# Design review: a minibinder for a bacterial DUF3224 protein

The target is a bacterial DUF3224 domain-containing protein.

Target sequence: MTTSDLPDGYRRATGSFEVTMNPHPPYDTTDGISLGRVTINKRFQGDLEATSVVEMLGAMTSVKGSAGYVAIERIVGTLESRSGSFVLQHSGTMTRGEAQLTVSVVPDTGTGELKGIAGKMTIDISNGKHTFTLDYILSGDP

Starting binder sequence: EDLEEEVEELMEALGDPAAVRQILFALFETGVAALAFAGDDDDDDEAYEEFLREAKRQMRQVLRQQQ

Predicted structure:
Amino acid sequence: MTTSDLPDGYRRATGSFEVTMNPHPPYDTTDGISLGRVTINKRFQGDLEATSVVEMLGAMTSVKGSAGYVAIERIVGTLESRSGSFVLQHSGTMTRGEAQLTVSVVPDTGTGELKGIAGKMTIDISNGKHTFTLDYILSGDP
Amino acid sequence: EDLEEEVEELMEALGDPAAVRQILFALFETGVAALAFAGDDDDDDEAYEEFLREAKRQMRQVLRQQQ
């Protein structure tokens, strides 16, 4: 009922997720700037019932709240009753606590009933929970 | 004993500053760290407590993996 703000053909899925993190030793710590990798496992609930694995590469600085990362995440499960998988790419920066984050579907990574999926995800905290909003379209949807 | 002391104890038990920093950094990917530093003073205590609870949860998980 709230799709009037979306481009034509787009749908909005929402829900929550939980994470488990598997950090790896940093591979470069030159000048106090740490470059490292974290593997993250997620479980999604809501309009997306799925799991994912994230491989995150980041640069962590000595300035509180300043960092950046990129990531590739494969989601496997069910999106609003359609089963399949798709890949997200992340690009994020934080500048002394102020974050900018883009999370987008990698083209042509949809499988099964999610073939042709495109869209963007936003991630937030709501009422103490990790939440997501995925605005998406399936190729060929009217 | 409060959440900050519990987190400090877990950081010491982990014994690897790089692992601790990677866990805290990865919370940024989940949106938690942005709330902890975003600067709404009236809501800082709740967001900070949620950040600490999540940090504690993740540090305990990593510590178990080291055993």

None of these binders has been made or tested, so every structure and binding effect described here is a prediction.

## Helix 2 and the binder's flanking helices

The A26I mutant ranks lower than the starting design, which remains the template. Binder A26, on helix 2, rests against target M21 and V38, and with isoleucine there the complex can no longer be modelled reliably. The likely reason is space: a methyl group fits close to these hydrophobic strand residues, whereas a branched side chain may push the helix away.

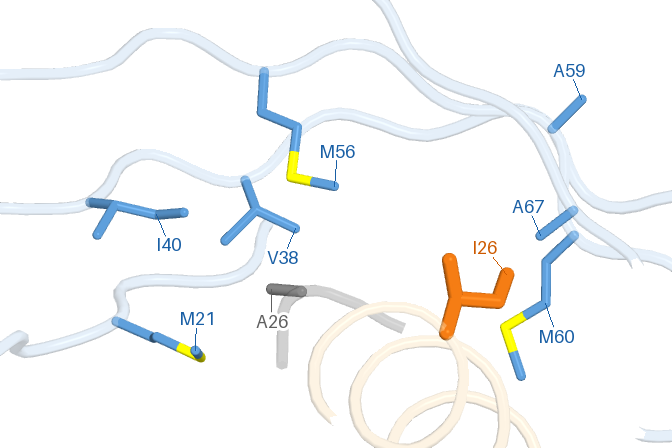
A26I laid onto the earlier pose near target M21, V38 and M56, with the old side chain gray, the new one orange and target residues blue. Only one of the repeated predictions is pictured each time, with dashes for its possible hydrogen bonds; only those that persist from model to model count as bonds in the text.

E54L, on binder helix 4, also ranks lower. The glutamate lies against target H130, and the leucine mutant has no dependable binding pose. Leucine offers a nonpolar surface but gives up the carboxylate, which may be the better partner for a histidine ring.

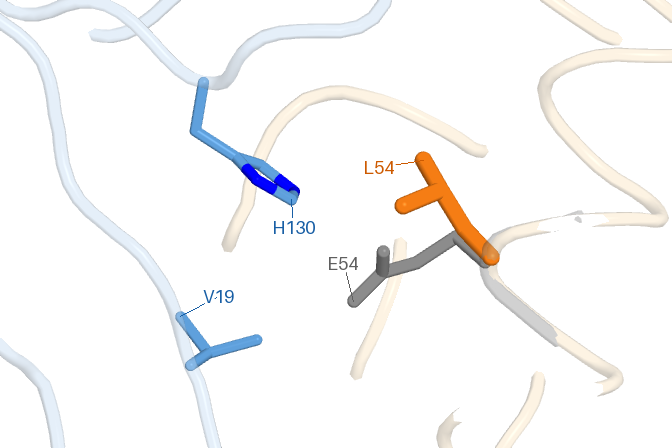
E54L beside target V19 and H130.

The swap F28A lowers the rank. In the template, this helix 2 phenylalanine covers target Y69, G92, T93 and M94; without it, the binder's placement is uncertain. A glycine in a strand leaves room for a ring to lie close to the backbone, and alanine probably leaves that space empty.

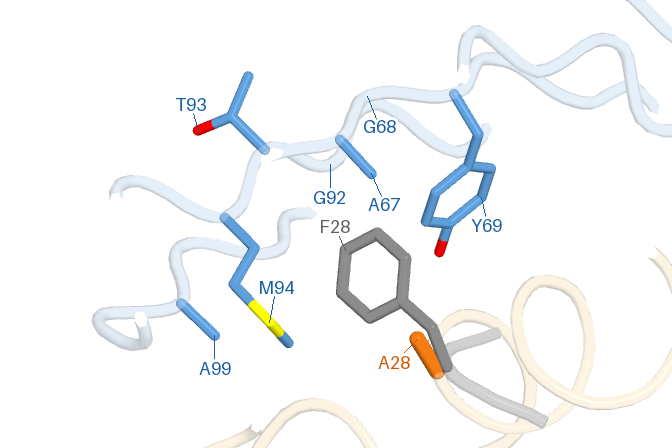
F28A with target Y69, G92, T93 and M94 among the surrounding residues.

With A34P, on binder helix 3, the mutant ranks higher and becomes the template. The alanine only grazes target M94 and A99, while proline settles against M94. Its ring adds nonpolar surface and may stiffen the start of the helix.

Other contacts shift too. Binder Q22 gains hydrogen bonds to the backbone of target H24 and R37, and binder F28 reaches target A99. Binder E29 loses its hydrogen bond to target H90, and binder L35 and Q61 leave target I125 and T20, respectively. The benefit may therefore come partly from a reseating of the whole binder.

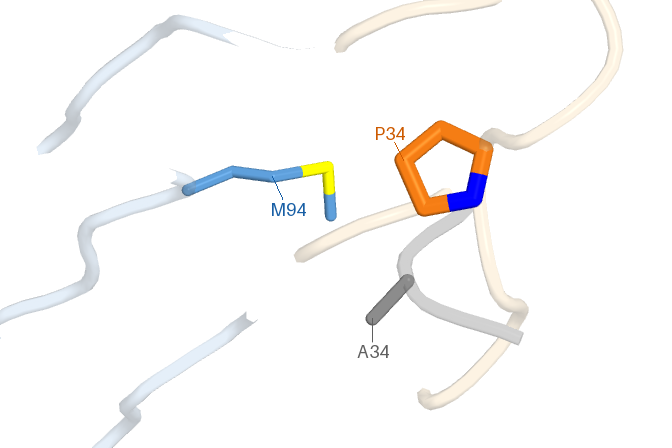
A34P beside target M94, with the old binder laid onto the new pose.

## Binder position 22 and the target's backbone

Q22R ranks far lower than the template. On helix 2, the glutamine touches target P23 and hydrogen-bonds to the backbone of H24 and R37. The arginine mutant cannot be placed with confidence. Arginine is longer, is positively charged and has a side chain that only donates hydrogen bonds, so it plausibly cannot reproduce the amide's fit.

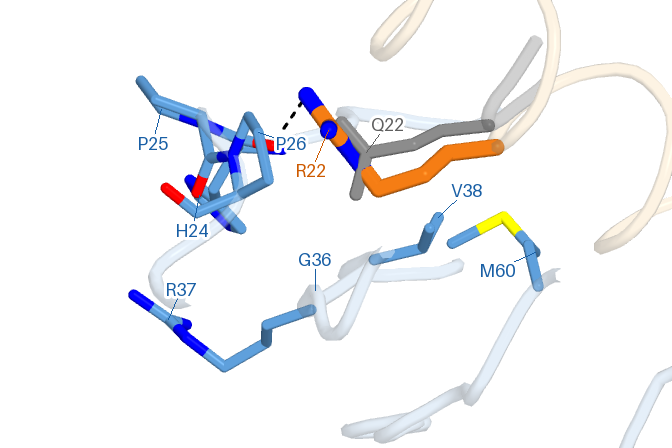
Q22R near target H24, G36, R37 and V38.

At the same position, Q22E ranks lower, and its pose is likewise unreliable. Glutamate keeps glutamine's shape but adds a negative charge and loses the ability to donate hydrogen bonds. Together, the two mutants suggest that this stretch of target backbone prefers a neutral group that can both donate and accept.

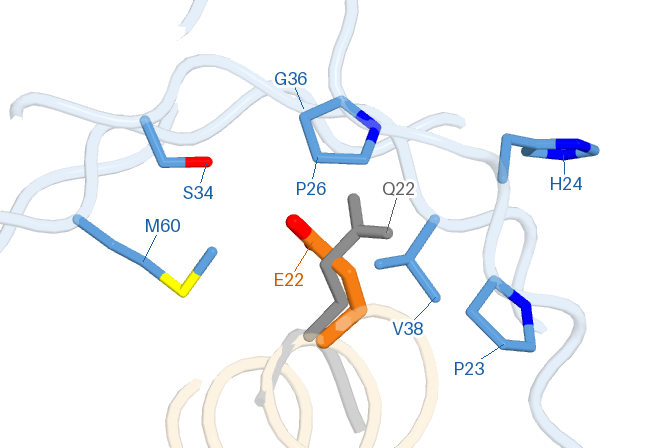
Q22E near target P23, H24, S34 and G36.

## Helix 4 and the rim of the interface

E49R ranks higher and is carried forward. Neither side chain at this helix 4 position makes lasting contact with the target, and the only gain is that binder Q61 returns to target T20. The contacts do little to explain the result, though easing the charge repulsion within a very acidic binder is one possibility.

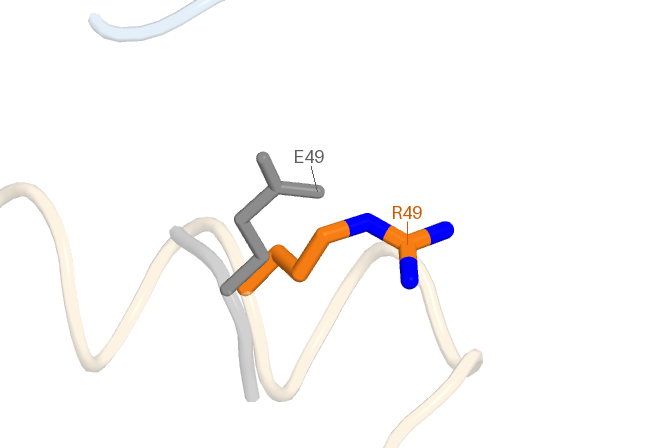
E49R, with no target residue close enough to be drawn.

On helix 2, R21G gives a lower rank. Binder R21 leans on target M60, which glycine hardly reaches. Losing that contact may be the cost, and glycine's flexibility also tends to destabilize a helix.

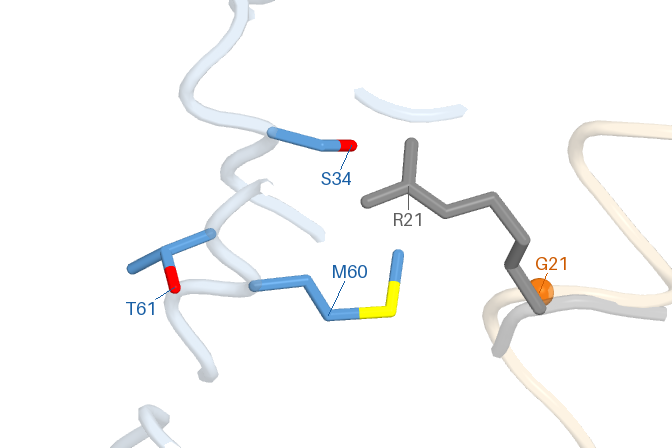
R21G near target S34, M60 and T61.

The Q58W mutant ranks far lower. Binder Q58, on helix 4, hydrogen-bonds to the backbone of target V19 and lies against M21. With tryptophan, no trustworthy pose emerges. A slim amide suits the exposed backbone of a strand, and the rigid indole is probably too bulky to make the same approach.

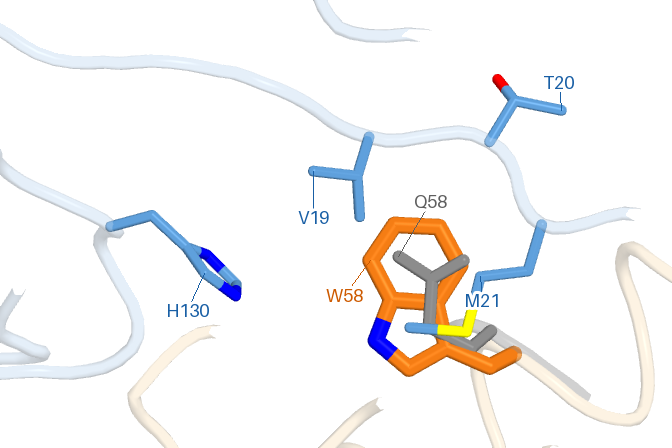
Q58W beside target V19, T20, M21 and H130.

A mutant combining L35A, E50Y and Q61M ranks lower, leaving the template unchanged. Binder position 35, on helix 3, has no persistent target contact before or after, and position 61, on helix 4, touches target T20 either way.

The main difference is at binder position 50, also on helix 4. Glutamate contacts target N127 and hydrogen-bonds to the loop backbone at N127 and G128. Tyrosine instead spreads over target I125, G128, K129 and H130 and hydrogen-bonds to H130. Binder Q58 also gains a bond to the backbone of target M21. The new contacts may not make up for the lost loop bonds, but no one swap can be blamed.

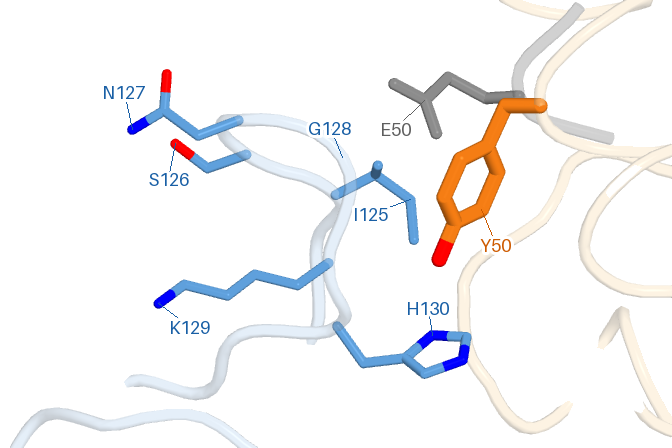
E50Y beside the target segment from I125 to H130.

## The central sheet and target H130

E29A ranks higher, making it the new template. The helix 2 glutamate lies among target I40, M56, Y69 and H90 and forms a salt bridge with K42, but it also sits near the like charge of target E73. Alanine keeps contact with M56 and Y69, and binder G31, in the following loop, gains a backbone-to-backbone hydrogen bond with target I125. The salt bridge is apparently not worth the cost of holding a carboxylate among hydrophobic residues and next to another acid.

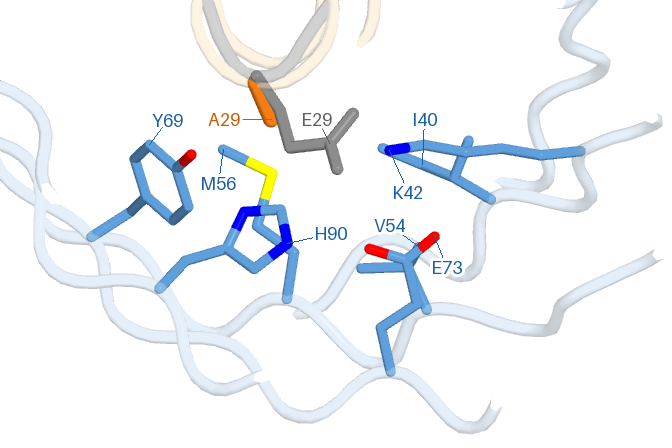
E29A with target I40, K42, M56, Y69, E73 and H90.

The conservative swap E54Q ranks far lower. In this template, binder E54 contacts target I125 and H130 and hydrogen-bonds to the histidine. The glutamine mutant has no convincing pose despite its nearly identical shape. Since leucine also lowers the rank here, the carboxylate itself seems to matter, perhaps as a strong acceptor for H130.

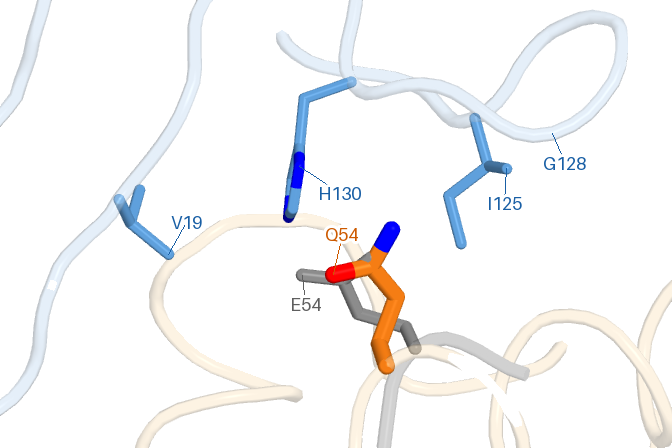
E54Q near target V19, I125, G128 and H130.

F25L raises the rank and joins the template. The phenylalanine, on helix 2, spans target M56, G58, M60, A67, G68, Y69 and M94, while leucine keeps to M56, G58, M60 and A67. Binder Q22 picks up target V38, and binder A29 loses target M56. Touching less of the target is no handicap here, possibly because the smaller hydrophobic side chain lets the helix sit more comfortably on the sheet.

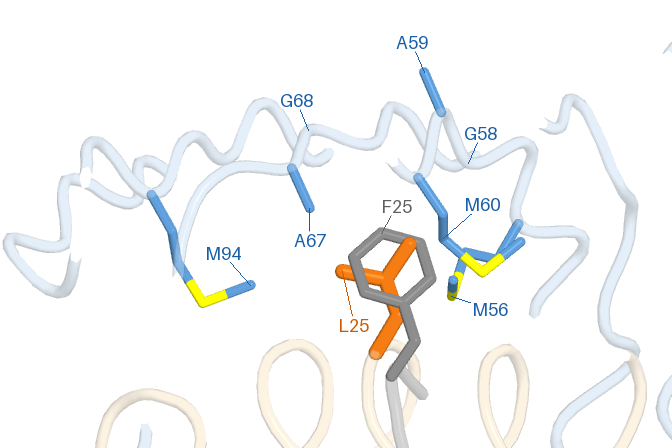
F25L near target M56, G58, M60, A67 and M94.

## Helix 1 and the front of helix 2

The A13R mutant ranks about level with the template and is not kept. This position on binder helix 1 stays clear of the target as either alanine or arginine, which fits the neutral result. Added positive charge is evidently not helpful everywhere.

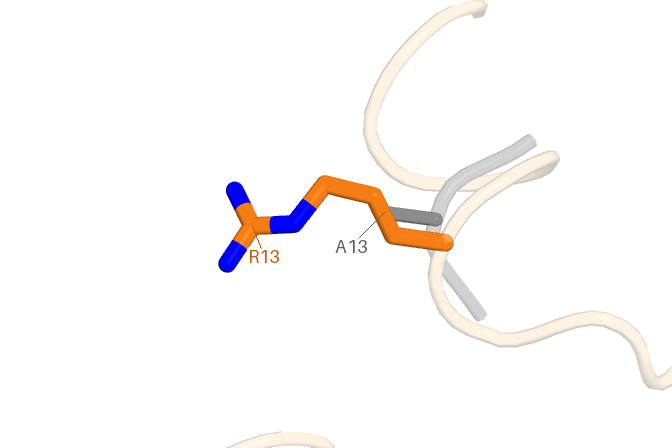
A13R, with no target residue near enough to be shown.

With L25E, the rank is far lower. Binder L25 covers target M56, G58, M60 and A67, and glutamate retains only M60. Elsewhere, binder L27 and Q58 gain contact with target M21 and V19, respectively, while binder F28 and E54 lose target L101 and I125. Phenylalanine and leucine both occupy this patch, so the likely problem is a charge on a nonpolar surface with nothing to pair with.

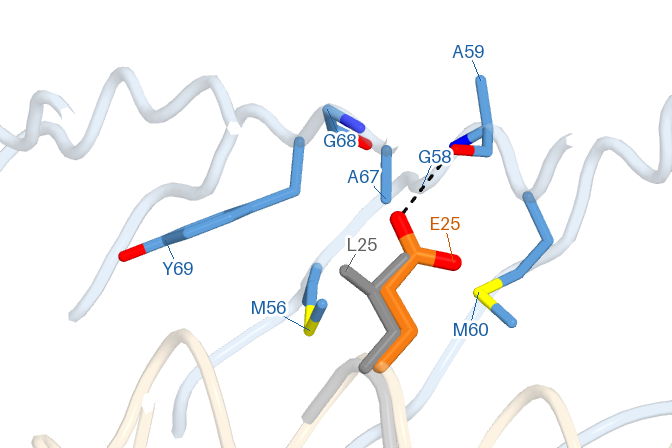
L25E near target M56, G58, M60 and A67.

Together, A19E, R21G and L35S rank higher, and all three enter the template. On binder helix 2, E19 rests on target P23, which the alanine only skims, and G21 gives up most of the arginine's contact with target M60. On helix 3, position 35 trades a faint touch of target M94 for an equally faint one of G97.

Binder Q22 also moves. It leaves target P23 and the backbone of H24 and R37, lies against G36, and hydrogen-bonds to the backbone of target S34 and G58. This rearrangement may contribute, but the credit cannot be divided among the swaps. R21G alone lowers the rank of an earlier template, so it may be helpful only in this context, or merely tolerated.

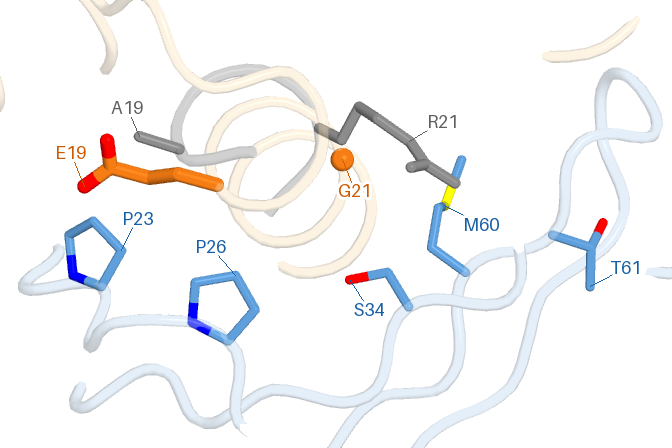
R21G and A19E near target P23, P26, S34 and M60.

## The resulting complex

The best design overall carries A19E, R21G, F25L, E29A, A34P, L35S and E49R. It ranks far higher than the starting design, and its interface is predicted with confidence.

Final binder sequence: EDLEEEVEELMEALGDPAEVGQILLALFATGVAPSAFAGDDDDDDEAYREFLREAKRQMRQVLRQQQ

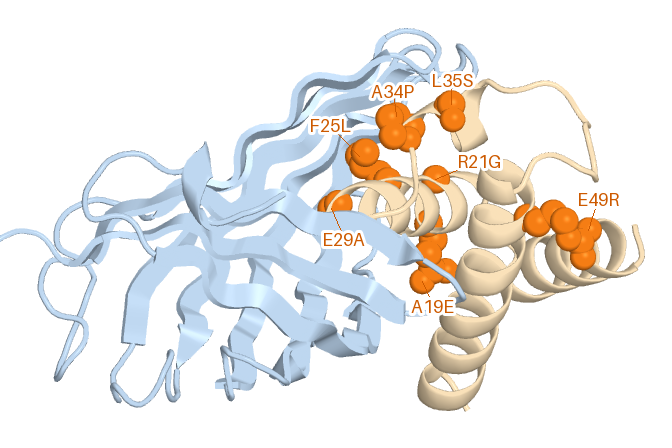
The whole final complex, with the target pale blue, the binder pale orange and side chains that differ from the start as orange spheres.

## What this target wants

The predictions favor a helix laid across the target's sheet with closely fitted nonpolar side chains. Binder position 25 does best with leucine over target M56, G58, M60 and A67, and position 28 wants its aromatic ring over target Y69 and G92 to M94. Small residues suit binder position 26, against target M21, and position 29, against target Y69. Proline at binder position 34 adds contact with target M94.

Around this core, the models favor specific polar groups: binder Q22 against the target's backbone, binder Q58 at the backbone of target V19, and the carboxylate of binder E54 at target H130. Binder E50 also bonds to the target's N127–G128 loop, and binder G31 pairs with the backbone of target I125, although neither is tested in isolation. Away from the interface, arginine is favored at binder position 49 for reasons that remain unclear.

On the binder, the predictions argue against acids at 25 and 29, extra bulk at 26 and 58, loss of the ring at 28, charge at 22, and neutral replacements for E54. At this site, a close fit and well-placed hydrogen bonds appear to matter more for predicted binding than a salt bridge or a larger footprint.